Researcher: The binder covers a largely hydrophobic face of β-strands, bordered by loops, on a bacterial protein containing a mannose-6-phosphate isomerase type II C-terminal domain.

The target sequence is: MKFSSKHENIPEDEWVWGRETLVWGYEADHAYTLKILAPKVGREGCLSLQYHHQKSETWFVLSGQIWALMIQSGQIITRVMSKGDFQNLPTGTVHRMMAITEDAKVLESSTPDRHAADKSVPKDVVRLHCVHGRDCEEYEAPEGRLLVEKAILVTEEAIRQVELGHIPIEDGLDLLEGGSKINF

The starting design, a helical minibinder of 71 residues, is: MSTEEEKLQKVLNLFAEQLGFVKSPSAMTKALAFFGQQMIRYEDSEEEDKLAVLDEIAEELEDFYDEHIGR

Backbone model:
């Protein structure tokens, strides 16, 4: 994909986990954002385990493969997403991704980040775990804390598999909602 | 900017403008998935076809929006 922003000083951020390009959504009146995520492979490229109070988002894999974790209906679901796969992540869904391949690129579109646009608005993101040691919060719902702990252990096994050159095992796919094929 | 780059930017701008009119998260998901498939189609096309494919994508984005997203 030769997709890049050529129009202005469109933000491209280098994060501990990889690169992020904000293609659209940098003006206050944009209804949705469009980003390109290029995570690193394995532990280095493992994004935060997190959810949003307001934001909902969709991932579409442009190239390569990613490992995705989400909690839906009290279940941990893990999937391997390849070129052409998509996944909707409604507000409040605990989620995480990690690149399996070096050429992984993900389109992300989401509702606006109101805190990014107006710092007087409270932060929308709740980071539950970071493999890079960034500050995290405890999951507010006590009954979900064991699921979060399990999701961290599941992530560690997936990281181990990827760093050995393996594709992680998928789990919970029979309960997956909002993903994969488009009927057009 | 090359002709190919100009056409690609037009496709990007068209999609970005259409995102401005999306009214629900489910419509956003459909729009992004359709757009992503078009970008894969462009990337996978032969070099000699890329300009024509970009023109087709622009038209199909407008058709998709009118039929599935709408105002």
């Amino acid at each position: 994909m030769k997709f890049s922003s050529k129009h202005e000083n469109i933000p491209e951020d280098e994060w501990v986990w990889g690169r992020e390009t904000l293609v659209w959504g940098y003006e206050a009146d944009h209804a949705y954002t469009l980003k390109i995520l290029a995570p690193k492979v394995g532990r280095e490229g493992c994004l935060s385990l997190q959810y949003h109070h307001q934001k909902s988002e969709t991932w579409f894999v442009l190239s390569g493969q990613i490992w995705a974790l989400m909690i839906q209906s009290g279940q941990i679901i893990t999937r391997v997403m390849s070129k052409g796969d998509f996944q909707n992540l409604p507000t409040g869904t605990v989620h995480r991704m990690m690149a399996i391949t070096e050429d992984a690129k993900v389109l992300e579109s989401s509702t606006p980040d109101r805190h990014a646009a107006d710092k007087s608005v409270p932060k929308d993101v709740v980071r539950l775990h970071c493999v890079h040691g960034r500050d995290c919060e405890e999951y507010e719902a006590p009954e979900g804390r064991l699921l979060v702990e399990k999701a961290i252990l599941v992530t560690e096994e997936a990281i181990r598999q990827v760093e050995l050159g393996h594709i992680p095992i998928e789990d919970g796919l029979d309960l997956l909602e909002g993903g994969s094929k488009i009927n057009f | 900017m090359s002709t190919e780059e100009e056409k690609l930017q037009k496709v990007l701008n068209l999609f970005a403008e259409q995102l401005g009119f999306v009214k629900s998260p489910s419509a956003m998901t459909k729009a992004l998935a359709f757009f992503g498939q078009q970008m894969i189609r462009y990337e996978d096309s032969e070099e000699e076809d890329k300009l024509a494919v970009l023109d087709e994508i622009a038209e199909e984005l407008e058709d998709f929006y009118d039929e599935h997203i709408g105002r």

Modeller: All structures and binding outcomes here are computed, not measured. Mutations are always in the binder, and the residues they contact are the target's. Each mutant is built on the best design so far and compared with it.

Researcher: Take Leu12Phe, Val22Phe, Lys23Tyr and Asp44Lys together. Leu12 rests on Phe3 and Val23, Val22 meets Tyr32, Lys23 grazes it, and Asp44 forms a salt bridge with Lys83.

Modeller: This mutant underperforms badly in silico, with no reliable placement on the target. Added bulk or repulsion from Lys83 could contribute, but the causes cannot be separated.

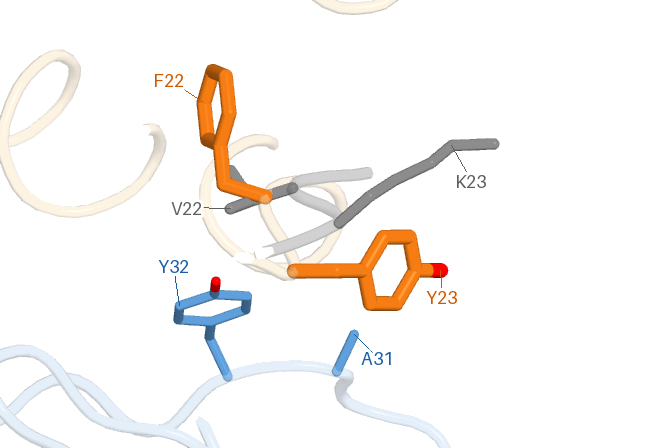
Binder mutations Lys23Tyr and Val22Phe near target Ala31 and Tyr32, with old side chains gray, new ones orange and target residues blue. Only one of the repeated predictions is pictured each time, with dashes for its possible hydrogen bonds; the text goes by what most predictions agree on, which may be fewer bonds.

Researcher: What about Gln9Asn? In the first helix, Gln9 just brushes Ser4.

Modeller: It performs about the same in silico and is not kept. Asn9 lies against Ser4 and hydrogen-bonds to its backbone, to no evident advantage.

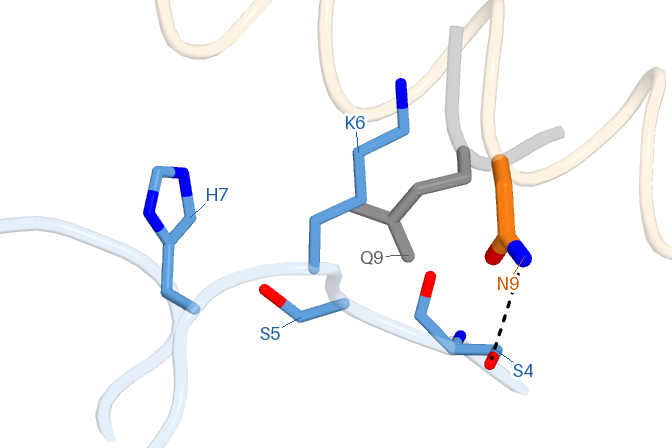
Gln9Asn beside target Ser4, Ser5, Lys6 and His7.

Researcher: And Leu8Ile, Ala16Trp, Met28Tyr and Glu43Gln? Leu8 skims Lys2 and Phe3, while Ala16 and Glu43 touch and hydrogen-bond to Trp24 and Met1, respectively. Met28 nestles among Tyr32, Glu57, Thr58, Ser109 and Ser110.

Modeller: The combination underperforms severely in silico, and its pose is uncertain. The large new rings may crowd the interface.

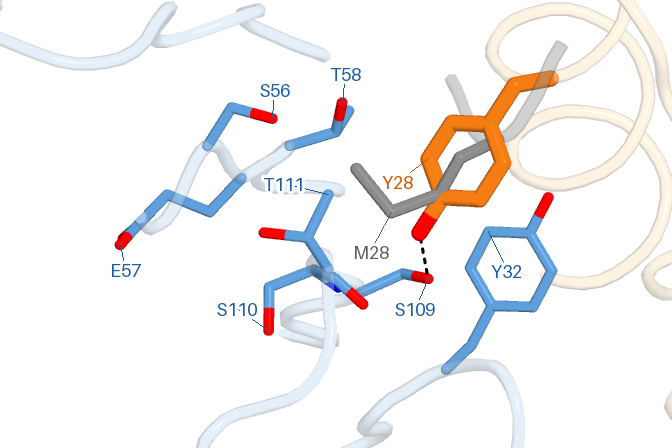
Met28Tyr among target Tyr32, Glu57, Thr58 and Ser109.

Researcher: How does Met28Phe fare alone, in that same second-helix position?

Modeller: It underperforms by a wide margin in silico. Phe28 retains Tyr32, Ser109 and Ser110 but loses Glu57 and Thr58, and binder Ser24 and Thr29 lose hydrogen bonds. A rigid, nonpolar ring may suit this partly polar site poorly.

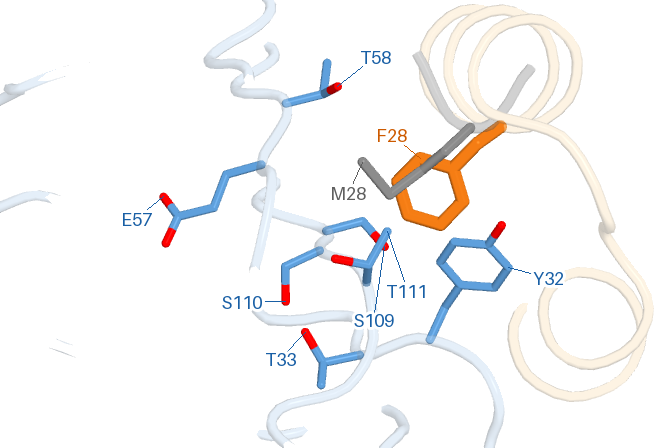
Met28Phe near target Tyr32, Thr58, Ser109 and Ser110.

Researcher: Consider Asn13Tyr. Asn13, in the first helix, has no consistent partner.

Modeller: This one strongly outperforms the start in silico and becomes the best design so far. Tyr13 reaches Ile10 and Val23, probably burying hydrophobic surface that the small amide left uncovered. Binder Ala16 also gains a backbone hydrogen bond to His30.

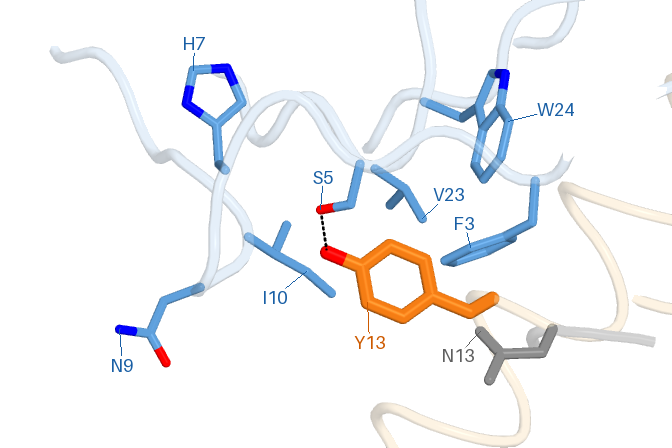
Asn13Tyr near target Ile10, Val23 and Trp24.

Researcher: What of Met1Leu, Glu17Asp, Phe21Tyr and Leu32Glu? Binder Met1 has no lasting contact, Glu17 touches Phe3, and Phe21 touches target Met1. Leu32 sits against Thr58, Phe60, Leu107 and Ser109.

Modeller: The mutant underperforms heavily in silico, with no dependable pose. Burying a charge at position 32 is a plausible cause, though it is not isolated.

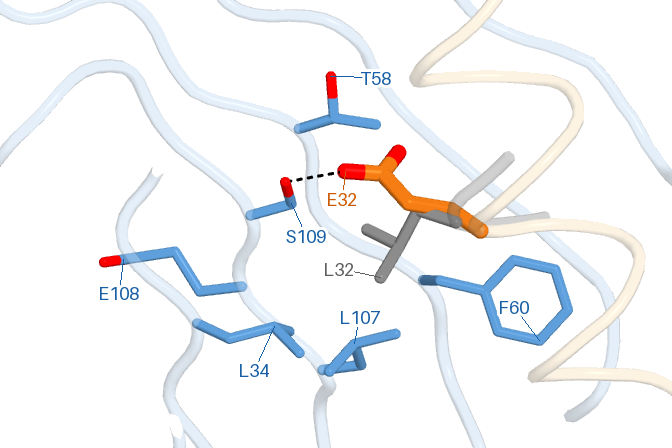
Leu32Glu among target Thr58, Phe60, Leu107 and Ser109.

Researcher: Suppose Leu32Val comes with Gly20Asn, Pro25Asp and Glu43His. Gly20 lightly touches Met1, His30 and Ala31, Pro25 grazes Tyr32, and Glu43 now pairs with Lys105.

Modeller: In silico it underperforms sharply, and its placement is unresolved. Valine may underfill the space leucine occupied, but any of the mutations could be responsible.

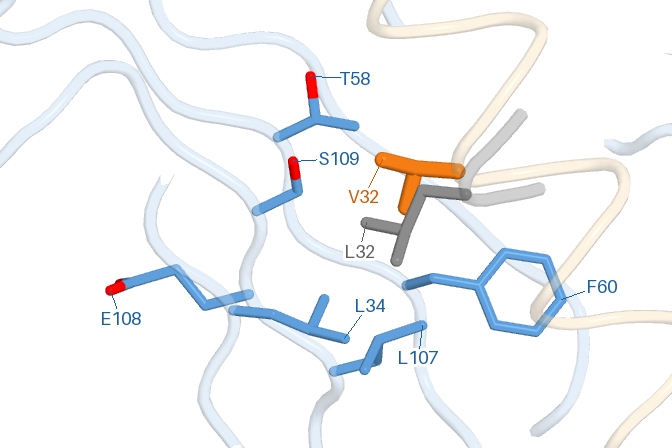
Leu32Val facing target Thr58, Phe60 and Leu107.

Researcher: And Met28His? Met28 currently contacts Tyr32, Glu57, Thr58 and Ser109.

Modeller: Histidine outperforms methionine in silico and is carried forward. It stays against Tyr32 and hydrogen-bonds to Ser109, while binder Thr29 trades its bond to Thr58 for one to Asn88. Phenylalanine also gave up Thr58, so the smaller ring's ability to hydrogen-bond probably makes the difference.

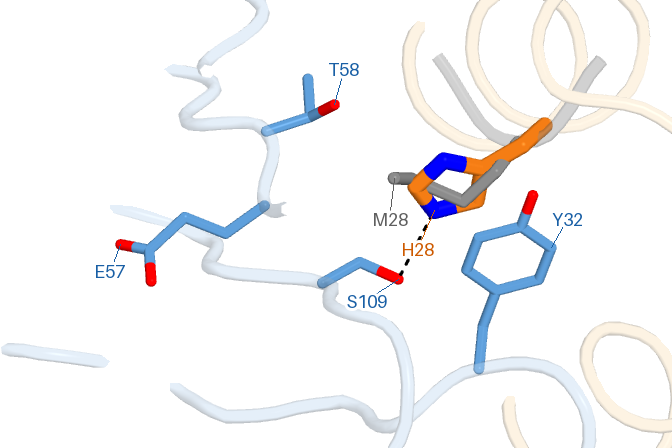
Met28His with target Tyr32, Glu57, Thr58 and Ser109.

Researcher: What does Leu12Phe do by itself? Leu12 now lies against Ile10 and Val23.

Modeller: It underperforms in silico. The ring keeps Val23 but exchanges Ile10 for Ile36, suggesting that leucine's shape fits this patch better.

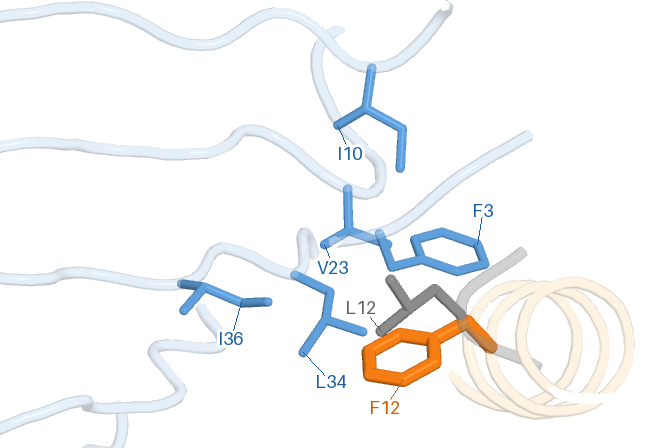
Leu12Phe near target Ile10, Val23 and Ile36.

Researcher: Take Leu19Lys, Ser24Arg, Leu32Ile and Gln37Tyr. Leu19 covers Tyr32 and Leu34, Ser24 brushes Tyr32, Leu32 retains its partners, and Gln37 touches Phe184.

Modeller: Together they underperform greatly in silico, leaving no trustworthy pose. Charge on the hydrophobic patch under Leu19 may be costly, as may altered branching at position 32.

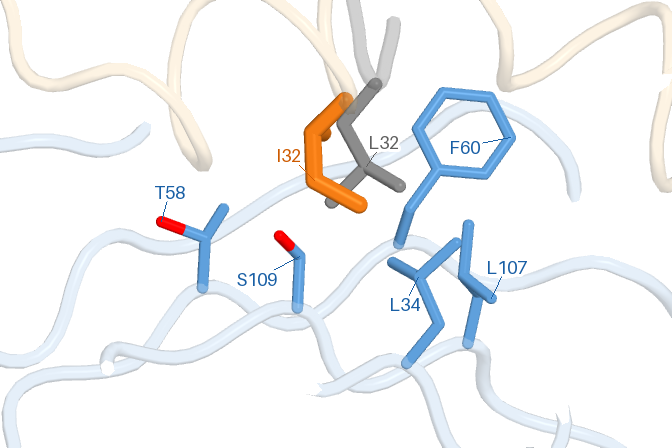
Leu32Ile among target Thr58, Phe60 and Leu107.

Researcher: What if Gln9Asn joins Gly20Gln, Ala33Val and Glu43Leu? Gln9 now touches Ile10 and bonds to the Glu8 backbone. Gly20 skims His30 and Ala31, Ala33 skims Phe60, and Glu43 forms its salt bridge with Lys105.

Modeller: This mutant outperforms the best design so far in silico, and all four mutations stay. Gln20 rests on Trp24 and hydrogen-bonds to the backbone of Ala31 and Tyr32, while Val33 fits against Phe60 and Phe86. Asn9 keeps the same partners, and Leu43 only grazes Leu62. The fuller contacts at 20 and 33 may explain the gain, but neither is isolated.

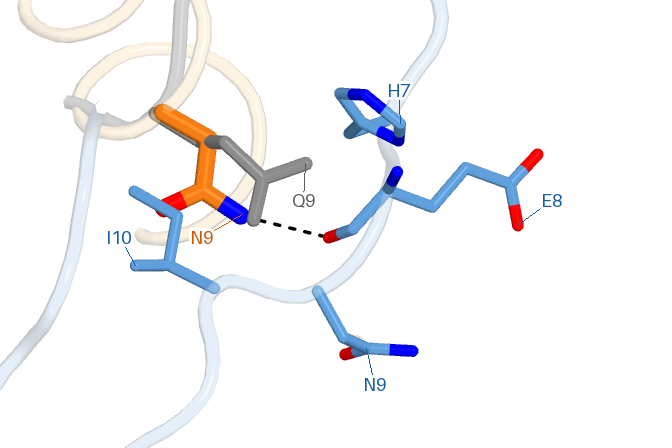
Gln9Asn beside target His7, Glu8, Asn9 and Ile10.

Researcher: What happens with Asp44Asn? Asp44, on the second helix, pairs with Lys83.

Modeller: Performance in silico is essentially unchanged, so Asp44 remains. The neutral amide hardly meets Lys83, which suggests the salt bridge contributes little.

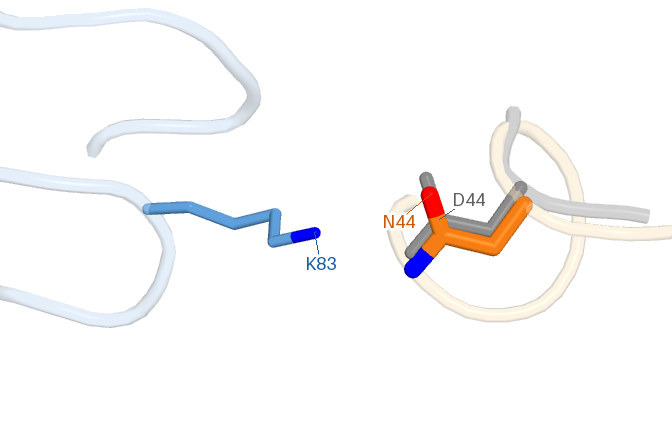
Asp44Asn beside target Lys83.

Researcher: And Leu19Phe? Leu19, late in the first helix, leans on Tyr32.

Modeller: In silico, it underperforms markedly. Phe19 reaches Ser109 as well as Tyr32, but the binder shifts and its Leu12 leaves Ile10 and Val23. The ring seems to fit only at the expense of the helix's other contacts.

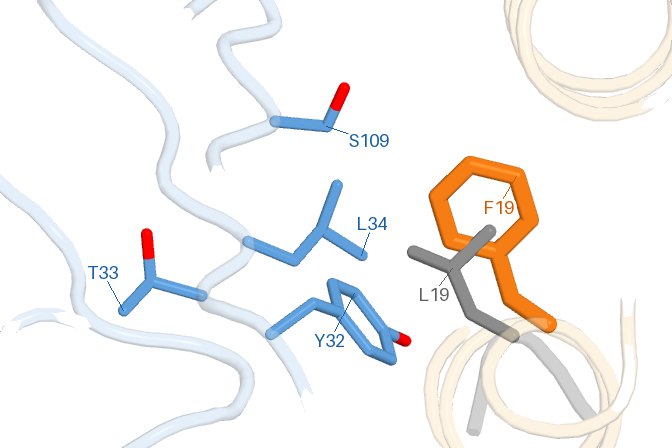
Leu19Phe near target Tyr32, Leu34 and Ser109.

Researcher: How about Leu43Arg, where leucine has only a glancing contact with Leu62?

Modeller: Arginine underperforms drastically in silico. It brushes Lys83, Gly84 and Lys181, the pose moves, and binder Asn9 and Leu12 lose Ile10. Repulsion from the lysines is a likely reason.

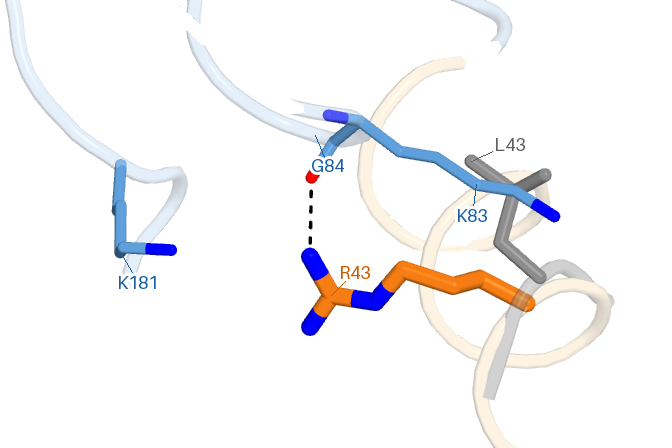
Leu43Arg near target Lys83, Gly84 and Lys181, with the old binder laid onto the new pose.

Researcher: What about Met1Ala? The binder's terminal methionine currently touches Glu8.

Modeller: The two are roughly level in silico, and methionine stays. Ala1 finds no stable partner, so that contact appears dispensable.

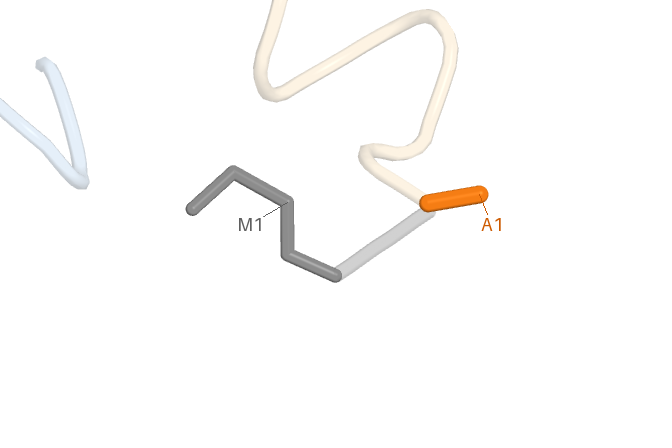
Met1Ala, with the old binder laid onto the new pose and no target residue near enough to draw.

Researcher: Consider Tyr13Leu, Gln20Asn, His28Thr and Ile40Asp. Tyr13 now spans Ser5, His7, Ile10, Val23 and Trp24. Gln20 bonds to the Ala31 and Tyr32 backbone, His28 bonds to Ser109, and Ile40 meets Phe60, Leu62 and Lys83.

Modeller: The set underperforms steeply in silico, without a credible pose. Shorter side chains may miss those hydrogen bonds, and aspartate puts charge on hydrophobic surface, but the blame cannot be assigned.

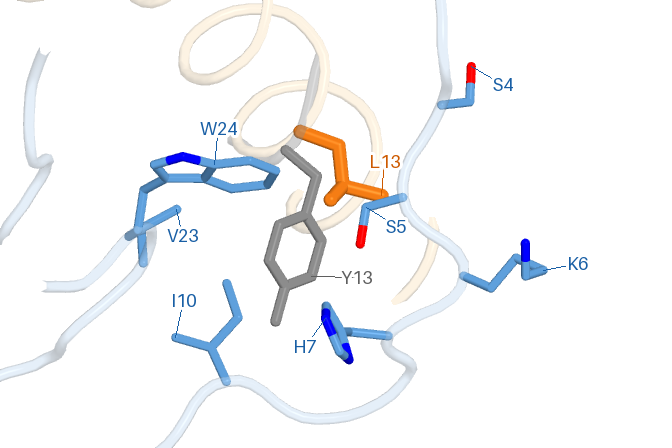
Tyr13Leu near target Ile10, Val23 and Trp24, with the mutant laid onto the earlier design's pose.

Researcher: And Tyr13Pro, Leu14Phe, Gln20Glu and Leu32Trp? Tyr13 and Gln20 start from those same contacts, Leu14 has no regular partner, and Leu32 touches Thr58, Leu107 and Ser109.

Modeller: This mutant substantially underperforms in silico, and the binder shifts. Pro13 loses Ser5 and Trp24, Phe14 finds Phe3, and Glu20 bonds to Trp24 and Ala31. Trp32 leaves Thr58 and Leu107 for Tyr32 and Leu34. Proline may distort the helix, and tryptophan may be too large.

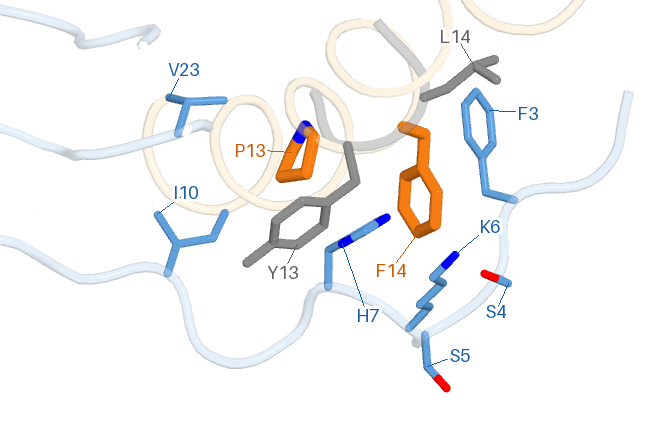
Tyr13Pro and Leu14Phe near target Phe3, His7, Ile10 and Val23.

Researcher: What about Tyr13Leu with Glu17Val, Ile40Leu and Leu43Asn? Glu17 touches Trp24, and the others have the contacts already described.

Modeller: It neither outperforms nor underperforms appreciably in silico, and is not kept. Leu13 covers Phe3, Ile10 and Trp24, and Val17 reaches Met1, Phe3 and Trp24. Leu40 and Asn43 keep their predecessors' partners. Leucine can apparently replace tyrosine at 13, at least in this company.

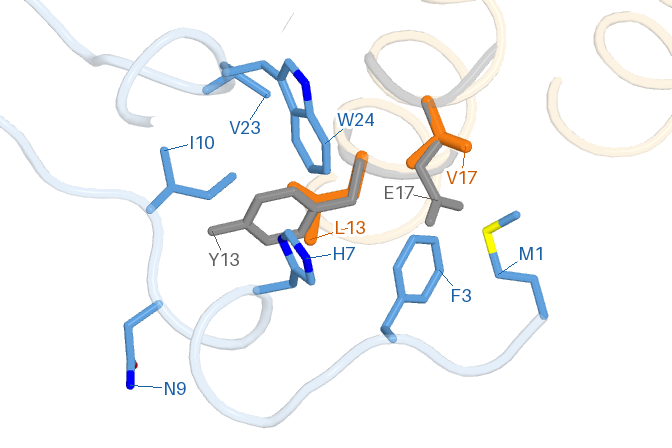
Tyr13Leu and Glu17Val near target Met1, Phe3, Ile10 and Trp24.

Researcher: Which design is best overall?

Modeller: The one carrying Gln9Asn, Asn13Tyr, Gly20Gln, Met28His, Ala33Val and Glu43Leu. It far outperforms the start in silico, with a confidently predicted interface.

Its sequence is: MSTEEEKLNKVLYLFAEQLQFVKSPSAHTKALVFFGQQMIRYLDSEEEDKLAVLDEIAEELEDFYDEHIGR

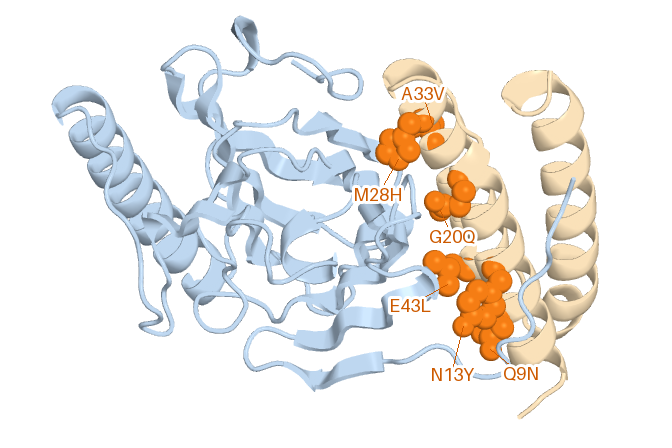
The final complex, with the target pale blue, the binder pale orange and side chains that differ from the start as orange spheres.

Researcher: So what does this target want from a binder?

Modeller: On the first helix, the predictions favor a sizeable hydrophobic or aromatic side chain at 13, over target Ile10, Val23 and Trp24, and leucines at 12 and 19. On the second, they favor histidine at 28, hydrogen-bonding to target Ser109.

With evidence only from combined mutations, they also favor Gln20 reaching the target backbone, and aliphatic side chains at 32, 33 and 40 over the strands bearing Leu107, Phe86 and Phe60. Leu32 was only ever replaced in mutants that fared far worse. The charge at 44 and the methionine at 1 seem optional.

The predictions argue against phenylalanine at 12, 19 or 28, arginine at 43 beside the target's lysines and, more tentatively, charged side chains on the hydrophobic face.